# Designing a minibinder against a Rhodospirillales anti-sigma factor antagonist

An arginine on a loop, flanked by hydrophobic side chains, was the most distinctive residue of this site on the anti-sigma factor antagonist from a Rhodospirillales bacterium. The binder was a 92-residue miniprotein. Binding was never measured, and all structures and outcomes here came from computational prediction.

Target sequence: MDLPSETTGDIVIISPAGRIDHNSAEVFTDAIVSHVDNCAESNQKAIIDMSGVTYMSSVGLRALMIAAKRSKELDVQIVVAGMQPEMKEIFEISRFHLIFDTYASVFDATTELSQ

Starting binder: MSRKEEFIRVLREAAEQFGDTNPEIREILEEIIREVEEGKLTEEKADDYFKRMFQAIMKSGGDLDSLESAVDQLVFIAKEFRAFLKEEEEED

Folding the sequences together gives this model.
């Protein structure tokens, strides 16, 4: 699984796509953690653009938590943006909205993180 | 077994599993059990409890397998919590 990313200033936008389930969760976890490590080395902030993600299983939620824990260890700011309605519901049910700052769009997240 | 009793059983099993490895989470789960037994649990309190438990996981040491297990347990508890609170609303 490719995790495309773009860098704008000190912000890295990570754009997973499709389904994140047991088949793809390990690759997803490794890629997200690698991006967090790189952000720490470069003093960058991260946005996870979820607009292309159509489904995430509990294993995918674990990957996000692993990334959150790593980001806290390295003092990297990481936020979530652009969730589709089904993903918003998954976050609410699991209470993951309590872990991540979330934004309706990448644009909103970029604006907030640029301040 | 009532929905309340089932939920308490789930919370107790989780508290035992967290006991030695994450005593802060065990204490929080025991507080939740007391609130459920007394009929005082609200959605607002649930958010506070989960925020505290997630923060405890973020601070914990341990290996990746322990972290993954803790996250799976909290996600499972969150789903059971939502189901319990929804059933309480329907009984009113």
């Amino acid at each position: 699984m490719d995790l495309p990313s773009e860098t704008t200033g000190d912000i890295v936008i990570i754009s997973p796509a499709g389904r994140i389930d047991h088949n793809s969760a390990e690759v997803f976890t490794d890629a997200i953690v690698s991006h967090v490590d790189n952000c720490a080395e470069s003093n960058q902030k991260a946005i996870i653009d979820m607009s292309g993600v159509t489904y995430m299983s509990s294993v995918g939620l674990r990957a996000l938590m692993i990334a959150a824990k790593r980001s806290k260890e390295l003092d990297v700011q990481i936020v979530v943006a652009g969730m589709q309605p089904e993903m918003k519901e998954i976050f609410e049910i699991s209470r993951f909205h309590l872990i991540f700052d979330t934004y309706a769009s990448v644009f909103d997240a970029t604006t907030e993180l640029s301040q | 077994m009532s929905r309340k009793e089932e939920f308490i059983r789930v919370l107790r099993e989780a508290a035992e599993q967290f006991g030695d490895t994450n005593p802060e989470i065990r204490e929080i789960l025991e507080e939740i059990i007391r609130e459920v037994e007394e009929g005082k649990l609200t959605e607002e309190k649930a958010d506070d409890y989960f925020k505290r438990m997630f923060q405890a996981i973020m601070k914990s040491g341990g290996d990746l397998d322990s972290l993954e297990s803790a996250v799976d347990q909290l996600v499972f508890i969150a789903k059971e919590f939502r189901a319990f609170l929804k059933e309480e609303e329907e009984e009113d």

That arginine, target Arg95, formed salt bridges with Glu43 and Asp47 on binder helix 3. Farther along, the helix covered target Met65, Phe96 and Ile99, while binder helix 4 ran past target Ile66, Arg62, Ser94 and Ile93. Each new design was made from, and compared with, the best so far, called the working design. All substitutions were in the binder.

## Around the target's Arg95 loop

With Val75Ala, Lys79Ile and Phe81Asn together, predicted affinity fell sharply. Binder Val75 had rested on target Ser94, while Lys79 and Phe81 had only grazed target Ile93 and Arg95, respectively. The new design had no reliable docked structure. Removing hydrophobic bulk at 75 and 81 may have weakened helix 4's fit, but no single substitution could be blamed.

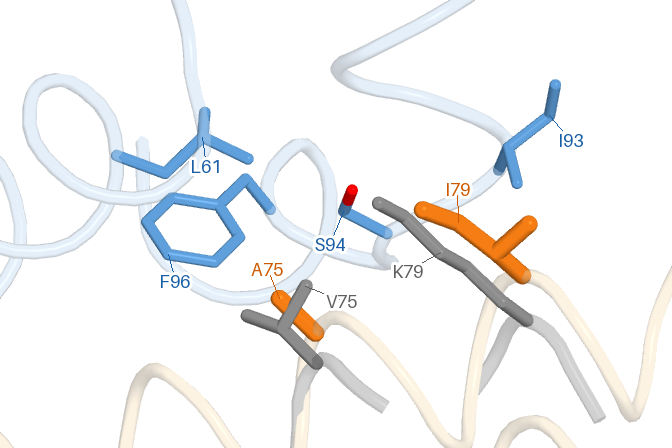
Val75Ala and Lys79Ile near target Leu61, Ile93, Ser94 and Phe96, with old side chains in gray, new ones in orange and target residues in blue. These views use one predicted model apiece and draw its polar contacts as dashes; some don't hold up in repeat predictions, and the text doesn't count them.

Phe50Trp alone underperformed badly in silico. Binder Phe50 had lain against target Arg95, a favorable pairing of an aromatic ring with an arginine. Tryptophan can do that too, but no dependable binding mode emerged, suggesting that its larger ring did not fit. The starting sequence remained the working design.

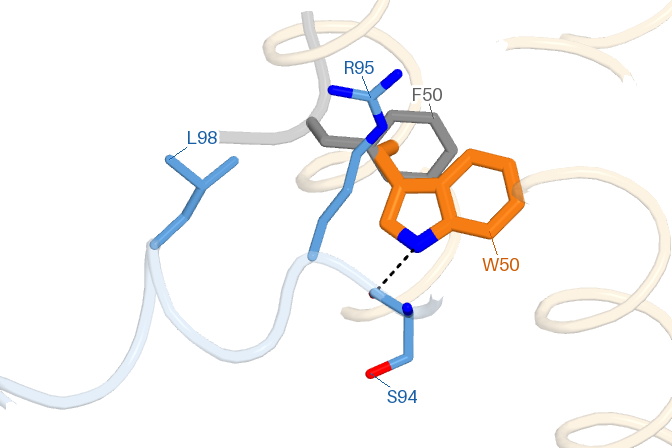
Phe50Trp beside target Ser94, Arg95 and Leu98.

Predicted affinity rose with Phe54Tyr and Val75Ile. Binder Tyr54 kept the phenylalanine's packing on target Met65, Arg95, Phe96 and Ile99, and its hydroxyl added a hydrogen bond to the target's Ser94 backbone. Binder Ile75 reached target Leu61 and Phe96, more hydrophobic partners than the Ser94 that valine had touched. Elsewhere, binder Arg82 gained a salt bridge with target Glu89, and binder Glu68 lost its bridge to target Arg62. Either substitution could have helped, and both were carried forward.

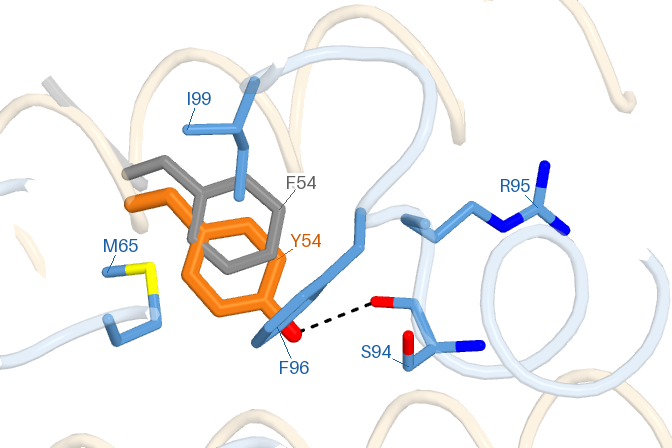
Phe54Tyr among target Met65, Ser94, Arg95, Phe96 and Ile99.

Lys79Phe outperformed that working design in silico and was kept. Both the lysine and the phenylalanine packed on target Ile93, but a nonpolar ring probably made a better cover for an isoleucine than a flexible, charged chain. The gain came even though binder Met58 lost contact with target Met65.

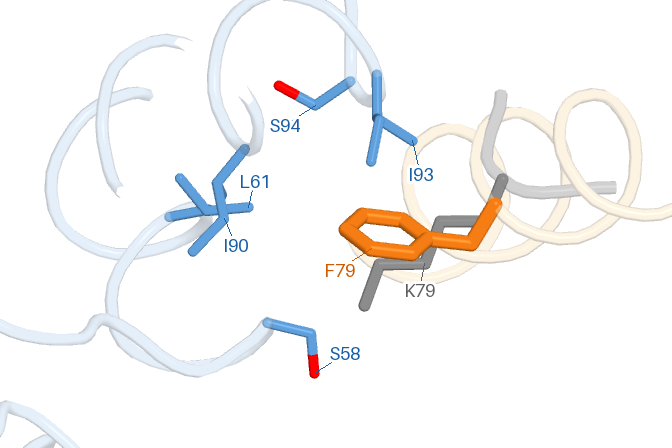
Lys79Phe with target Ser58, Leu61, Ile90, Ile93 and Ser94.

## The hydrophobic patch around target Met65

Leu67Gly brought a steep fall in predicted affinity. Binder Leu67 had packed on target Ile66 and Lys69, whereas glycine only brushed target Arg62. The binder shifted, gaining contacts around target Leu98 while its Tyr54 lost both the hydrogen bond and its contact with target Phe96. Glycine removes packing and tends to destabilize helices, and either effect could have contributed.

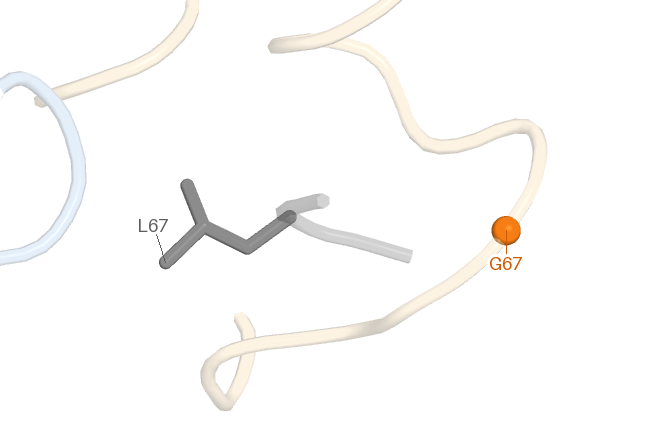
Leu67Gly, with the old binder laid onto the new pose.

The design combining Tyr54Leu and Ile75Val also underperformed by a wide margin in silico. Binder Leu54 still reached the hydrophobic patch but had no hydroxyl for the target's Ser94 backbone. Binder Val75 held target Leu61 and let go of Phe96, and the salt bridge from binder Glu43 to target Arg95 disappeared. Hydrophobic character alone was apparently not enough for this pair of positions.

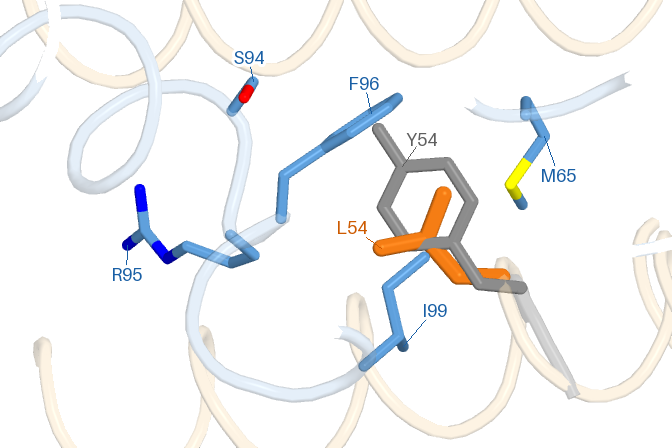
Tyr54Leu against target Met65, Ser94, Arg95, Phe96 and Ile99.

## Helix 4 and the edges of the site

Predicted affinity fell with Glu68Trp and Arg82Asp. Binder Trp68 kept the glutamate's contacts with target Arg62 and Ile66 and also reached target Thr29. Binder Asp82 still touched target Ile93, but the salt bridge to target Glu89 was gone. Putting one acid near another plausibly cost more than any extra packing returned, although the substitutions were not tested separately.

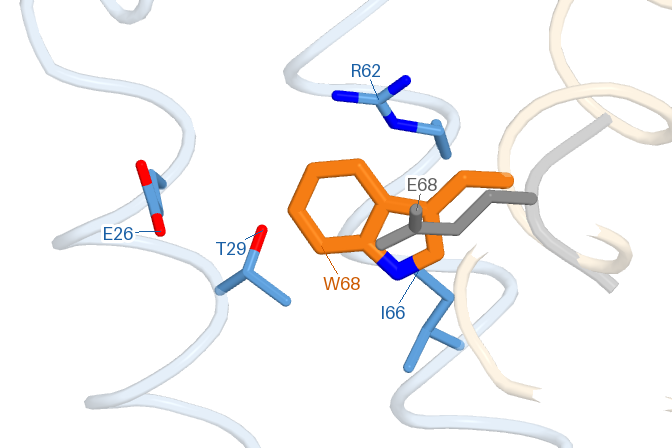
Glu68Trp near target Glu26, Thr29, Arg62 and Ile66.

Ile75Leu, Ala78Asp and Phe79Leu together sent predicted affinity far down. The original side chains had covered target Leu61 and Phe96, Ser94, and Ile93, respectively, and the new design could not be placed convincingly. Forcing a charge into the close contact at 78 was one possible cause, but both leucines also reshaped the packing surface.

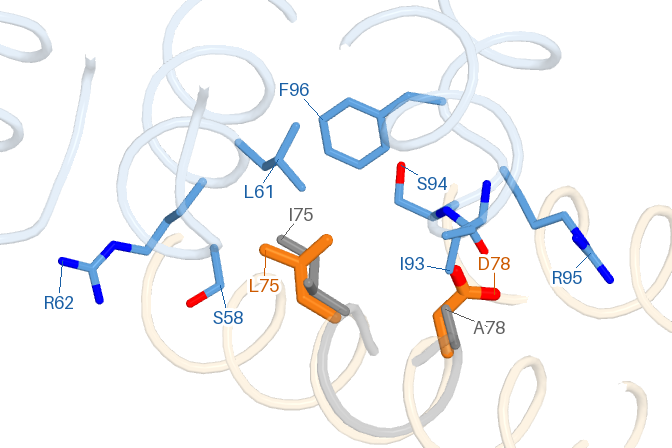
Ile75Leu and Ala78Asp, laid onto the earlier design's pose, with target Ser58, Leu61, Arg62, Ile93, Ser94, Arg95 and Phe96.

Ala46Ile left predicted affinity about level and was not kept. Like the alanine, the isoleucine only skimmed target Arg95, so its extra bulk found little to do. The backbone hydrogen bond between binder Met58 and target Lys69 dropped out without evident cost.

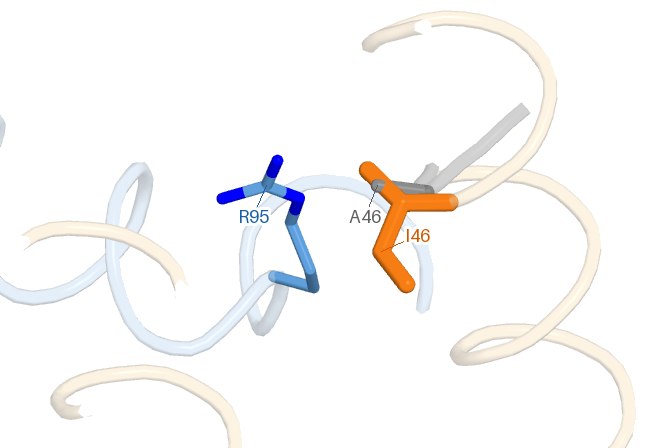
Ala46Ile next to target Arg95.

Lys59Val with Ser60Asp roughly matched the working design in silico, and neither was adopted. Binder position 59 went from no stable contact to a glancing one with target Lys69. Binder Asp60 kept the serine's backbone hydrogen bond to that lysine, an interaction that probably depended little on the side chain.

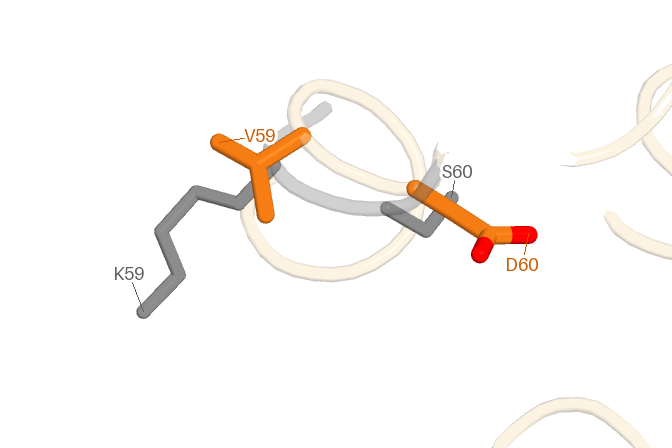
Ser60Asp and Lys59Val on the binder.

## Along the target helix from Arg62 to Lys72

Predicted affinity held steady with Met58Leu and Val71Thr, so the working design stayed as it was. Binder Leu58 picked up target Met65, kept Ala68 and Lys69, and lost Lys72. Binder Thr71, similar in shape to valine but more polar, still met target Arg62 and Met65. Both substitutions may have been neutral, or a gain and a loss may have cancelled.

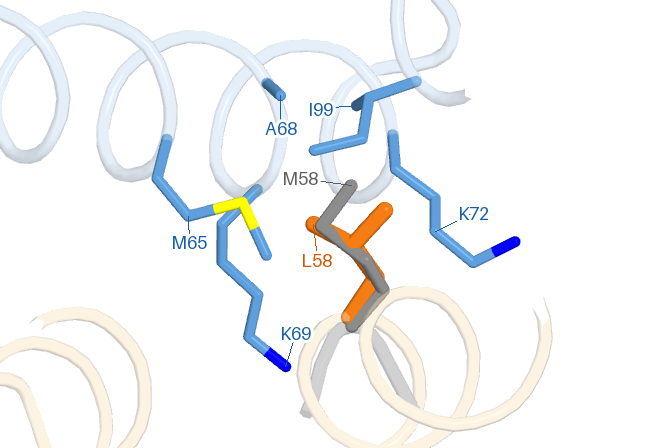
Met58Leu with target Met65, Ala68, Lys69, Lys72 and Ile99.

Phe50Gln plus Glu68Asp underperformed in silico. Binder Gln50 still touched target Arg95, though without an aromatic face. The shorter Asp68 formed a salt bridge with target Arg62 but no longer reached Ile66. Binder Leu67 also lost target Ile66, and binder Phe81 lost target Arg95. The new charge pair apparently did not repay the thinner packing.

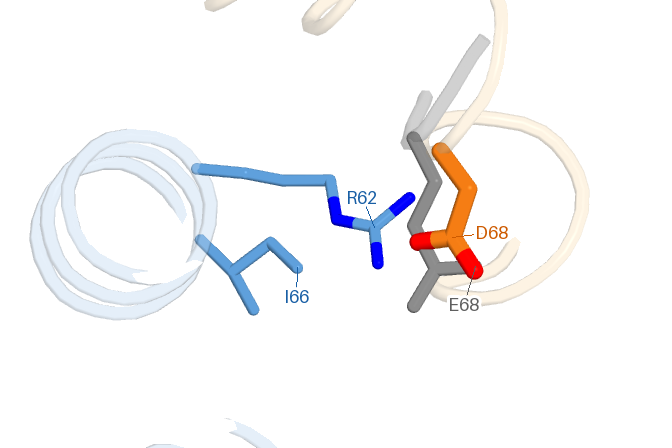
Glu68Asp beside target Arg62 and Ile66.

With Ile32Met, Met58Leu and Leu67Phe, predicted affinity rose, and all three entered the working design. Position 32, on binder helix 2, had no lasting target contact before or after. Binder Leu58 added target Met65 while retaining Ala68, Lys69 and Lys72, and binder Phe67 added the same methionine to its contacts with target Ile66 and Lys69. Fuller burial of Met65 was a reasonable explanation. Leu58 had brought no net gain alongside Thr71, which hinted at a role for Phe67 without isolating it.

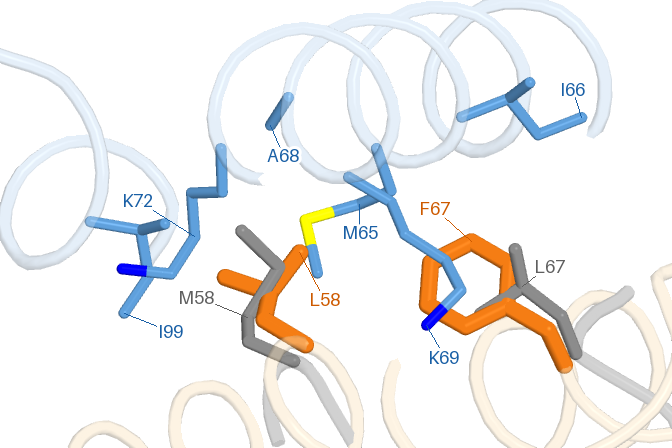
Met58Leu and Leu67Phe around target Met65, Ile66, Ala68, Lys69, Lys72 and Ile99.

Ala70Gly made no clear difference to predicted affinity and was set aside. Neither residue engaged the target consistently, though binder Tyr54 regained contact with target Arg95. Glycine was probably easier to tolerate here than at 67 because it removed no interface packing.

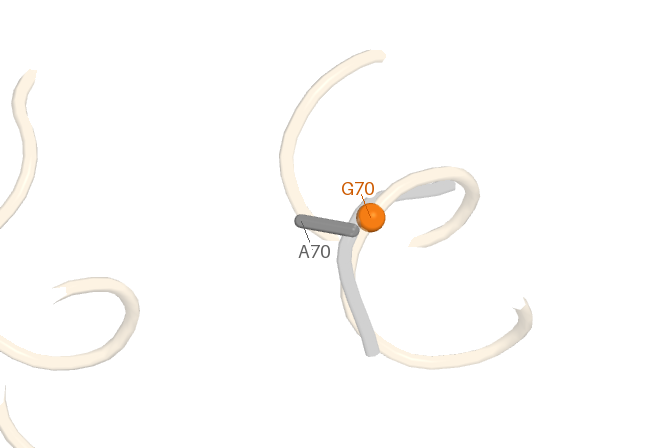
Ala70Gly on the binder.

## Near target Phe96 and the binder's outer surface

Gln55Leu performed about as well as the working design in silico and was not retained. The glutamine had made no regular contact, and the leucine merely brushed target Ile99, presumably burying too little surface to matter.

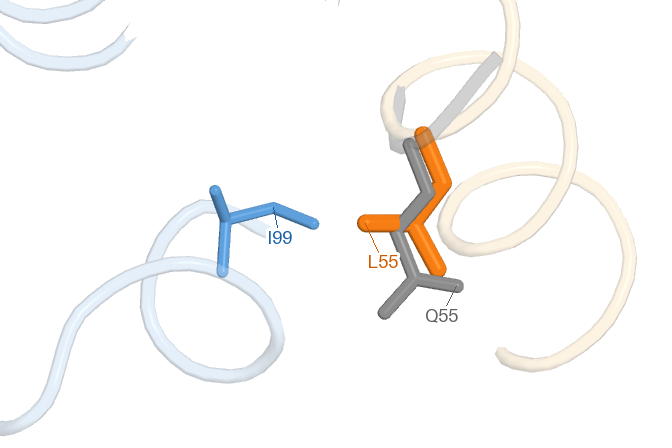
Gln55Leu near target Ile99.

Predicted affinity dropped with Ile75Tyr. Binder Ile75 had fitted against target Leu61 and Phe96. The tyrosine kept Leu61 but traded Phe96 for the target's polar Ser58 and Ser94, suggesting that its long ring could not settle into the same hydrophobic recess.

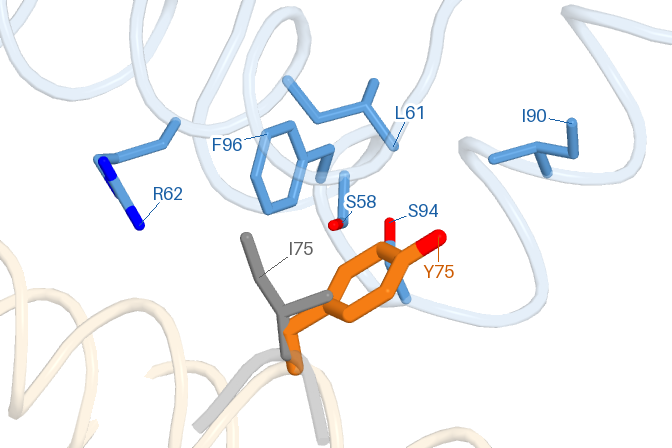
Ile75Tyr among target Ser58, Leu61, Arg62, Ile90, Ser94 and Phe96.

Phe50Tyr, Lys51Glu and Tyr54Phe together underperformed heavily in silico. Binder Tyr50 stayed on target Arg95, while Glu51 gave up most of the lysine's packing on target Leu98. Binder Phe54 kept its hydrophobic contacts but lost the hydrogen bond to the target's Ser94 backbone. This fitted a useful role for the hydroxyl at 54, though the other substitutions could have shared the cost.

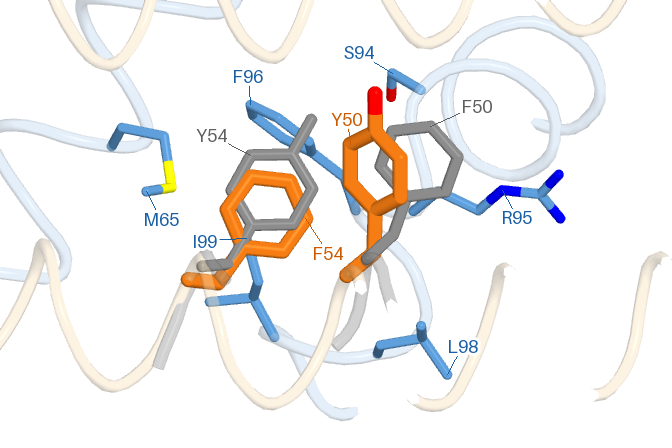
Tyr54Phe and Phe50Tyr with target Met65, Ser94, Arg95, Phe96, Leu98 and Ile99.

Arg26Glu left predicted affinity essentially unchanged and was not carried forward. This position on binder helix 2 stayed clear of steady target contact with either charge, which likely explained its indifference.

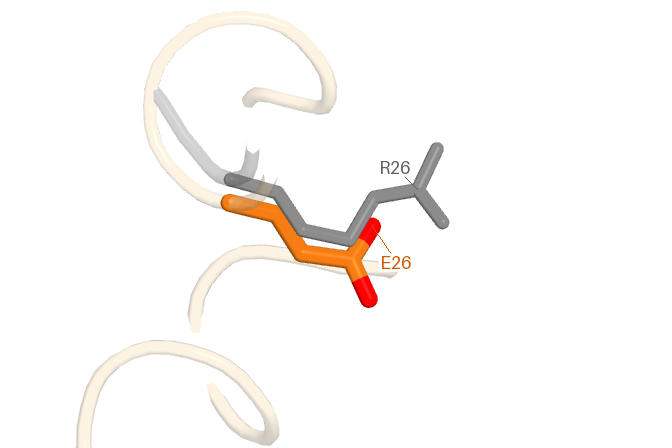
Arg26Glu on the binder.

## What the predictions favor at this site

The best design overall carried Ile32Met, Phe54Tyr, Met58Leu, Leu67Phe, Val75Ile and Lys79Phe. It far outperformed the starting binder in silico and had a confidently modelled interface.

Final binder: MSRKEEFIRVLREAAEQFGDTNPEIREILEEMIREVEEGKLTEEKADDYFKRMYQAILKSGGDLDSFESAVDQLIFIAFEFRAFLKEEEEED

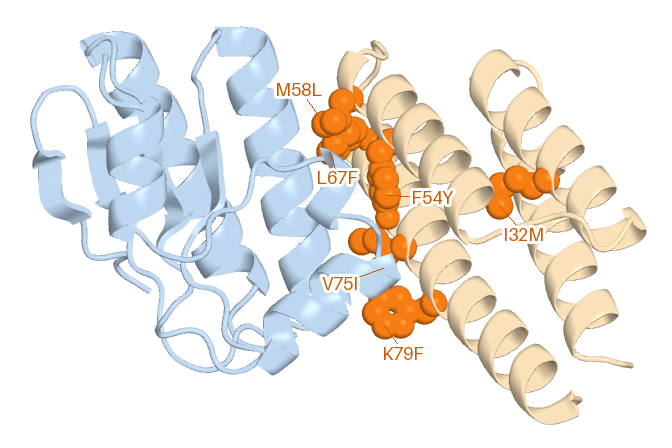
The whole final complex, with the target in pale blue, the binder in pale orange and side chains that differ from the start as orange spheres.

The predictions favored close-fitting hydrophobic side chains on binder helices 3 and 4: Leu58 and Phe67 around target Met65, Ile75 against target Leu61 and Phe96, and Phe79 over target Ile93. Binder position 54 was best served by tyrosine, which combined packing with a hydrogen bond to the target's Ser94 backbone. Phenylalanine was preferred at binder position 50, against target Arg95, as every design that replaced it did worse.

Complementary charges bordered this core. Binder Glu43 and Asp47 paired with target Arg95, binder Asp72 with target Arg62, and binder Arg82 with target Glu89, though none was tested alone.

The predictions argued most clearly against tryptophan at binder position 50, glycine at 67 and tyrosine at 75. Acids at 51, 78 or 82 and loss of the hydroxyl at 54 were suspect too, but only on the evidence of combined substitutions. Adding hydrophobic bulk at the fringe brought no predicted benefit, so the favored binder placed it where the target offered a matching surface.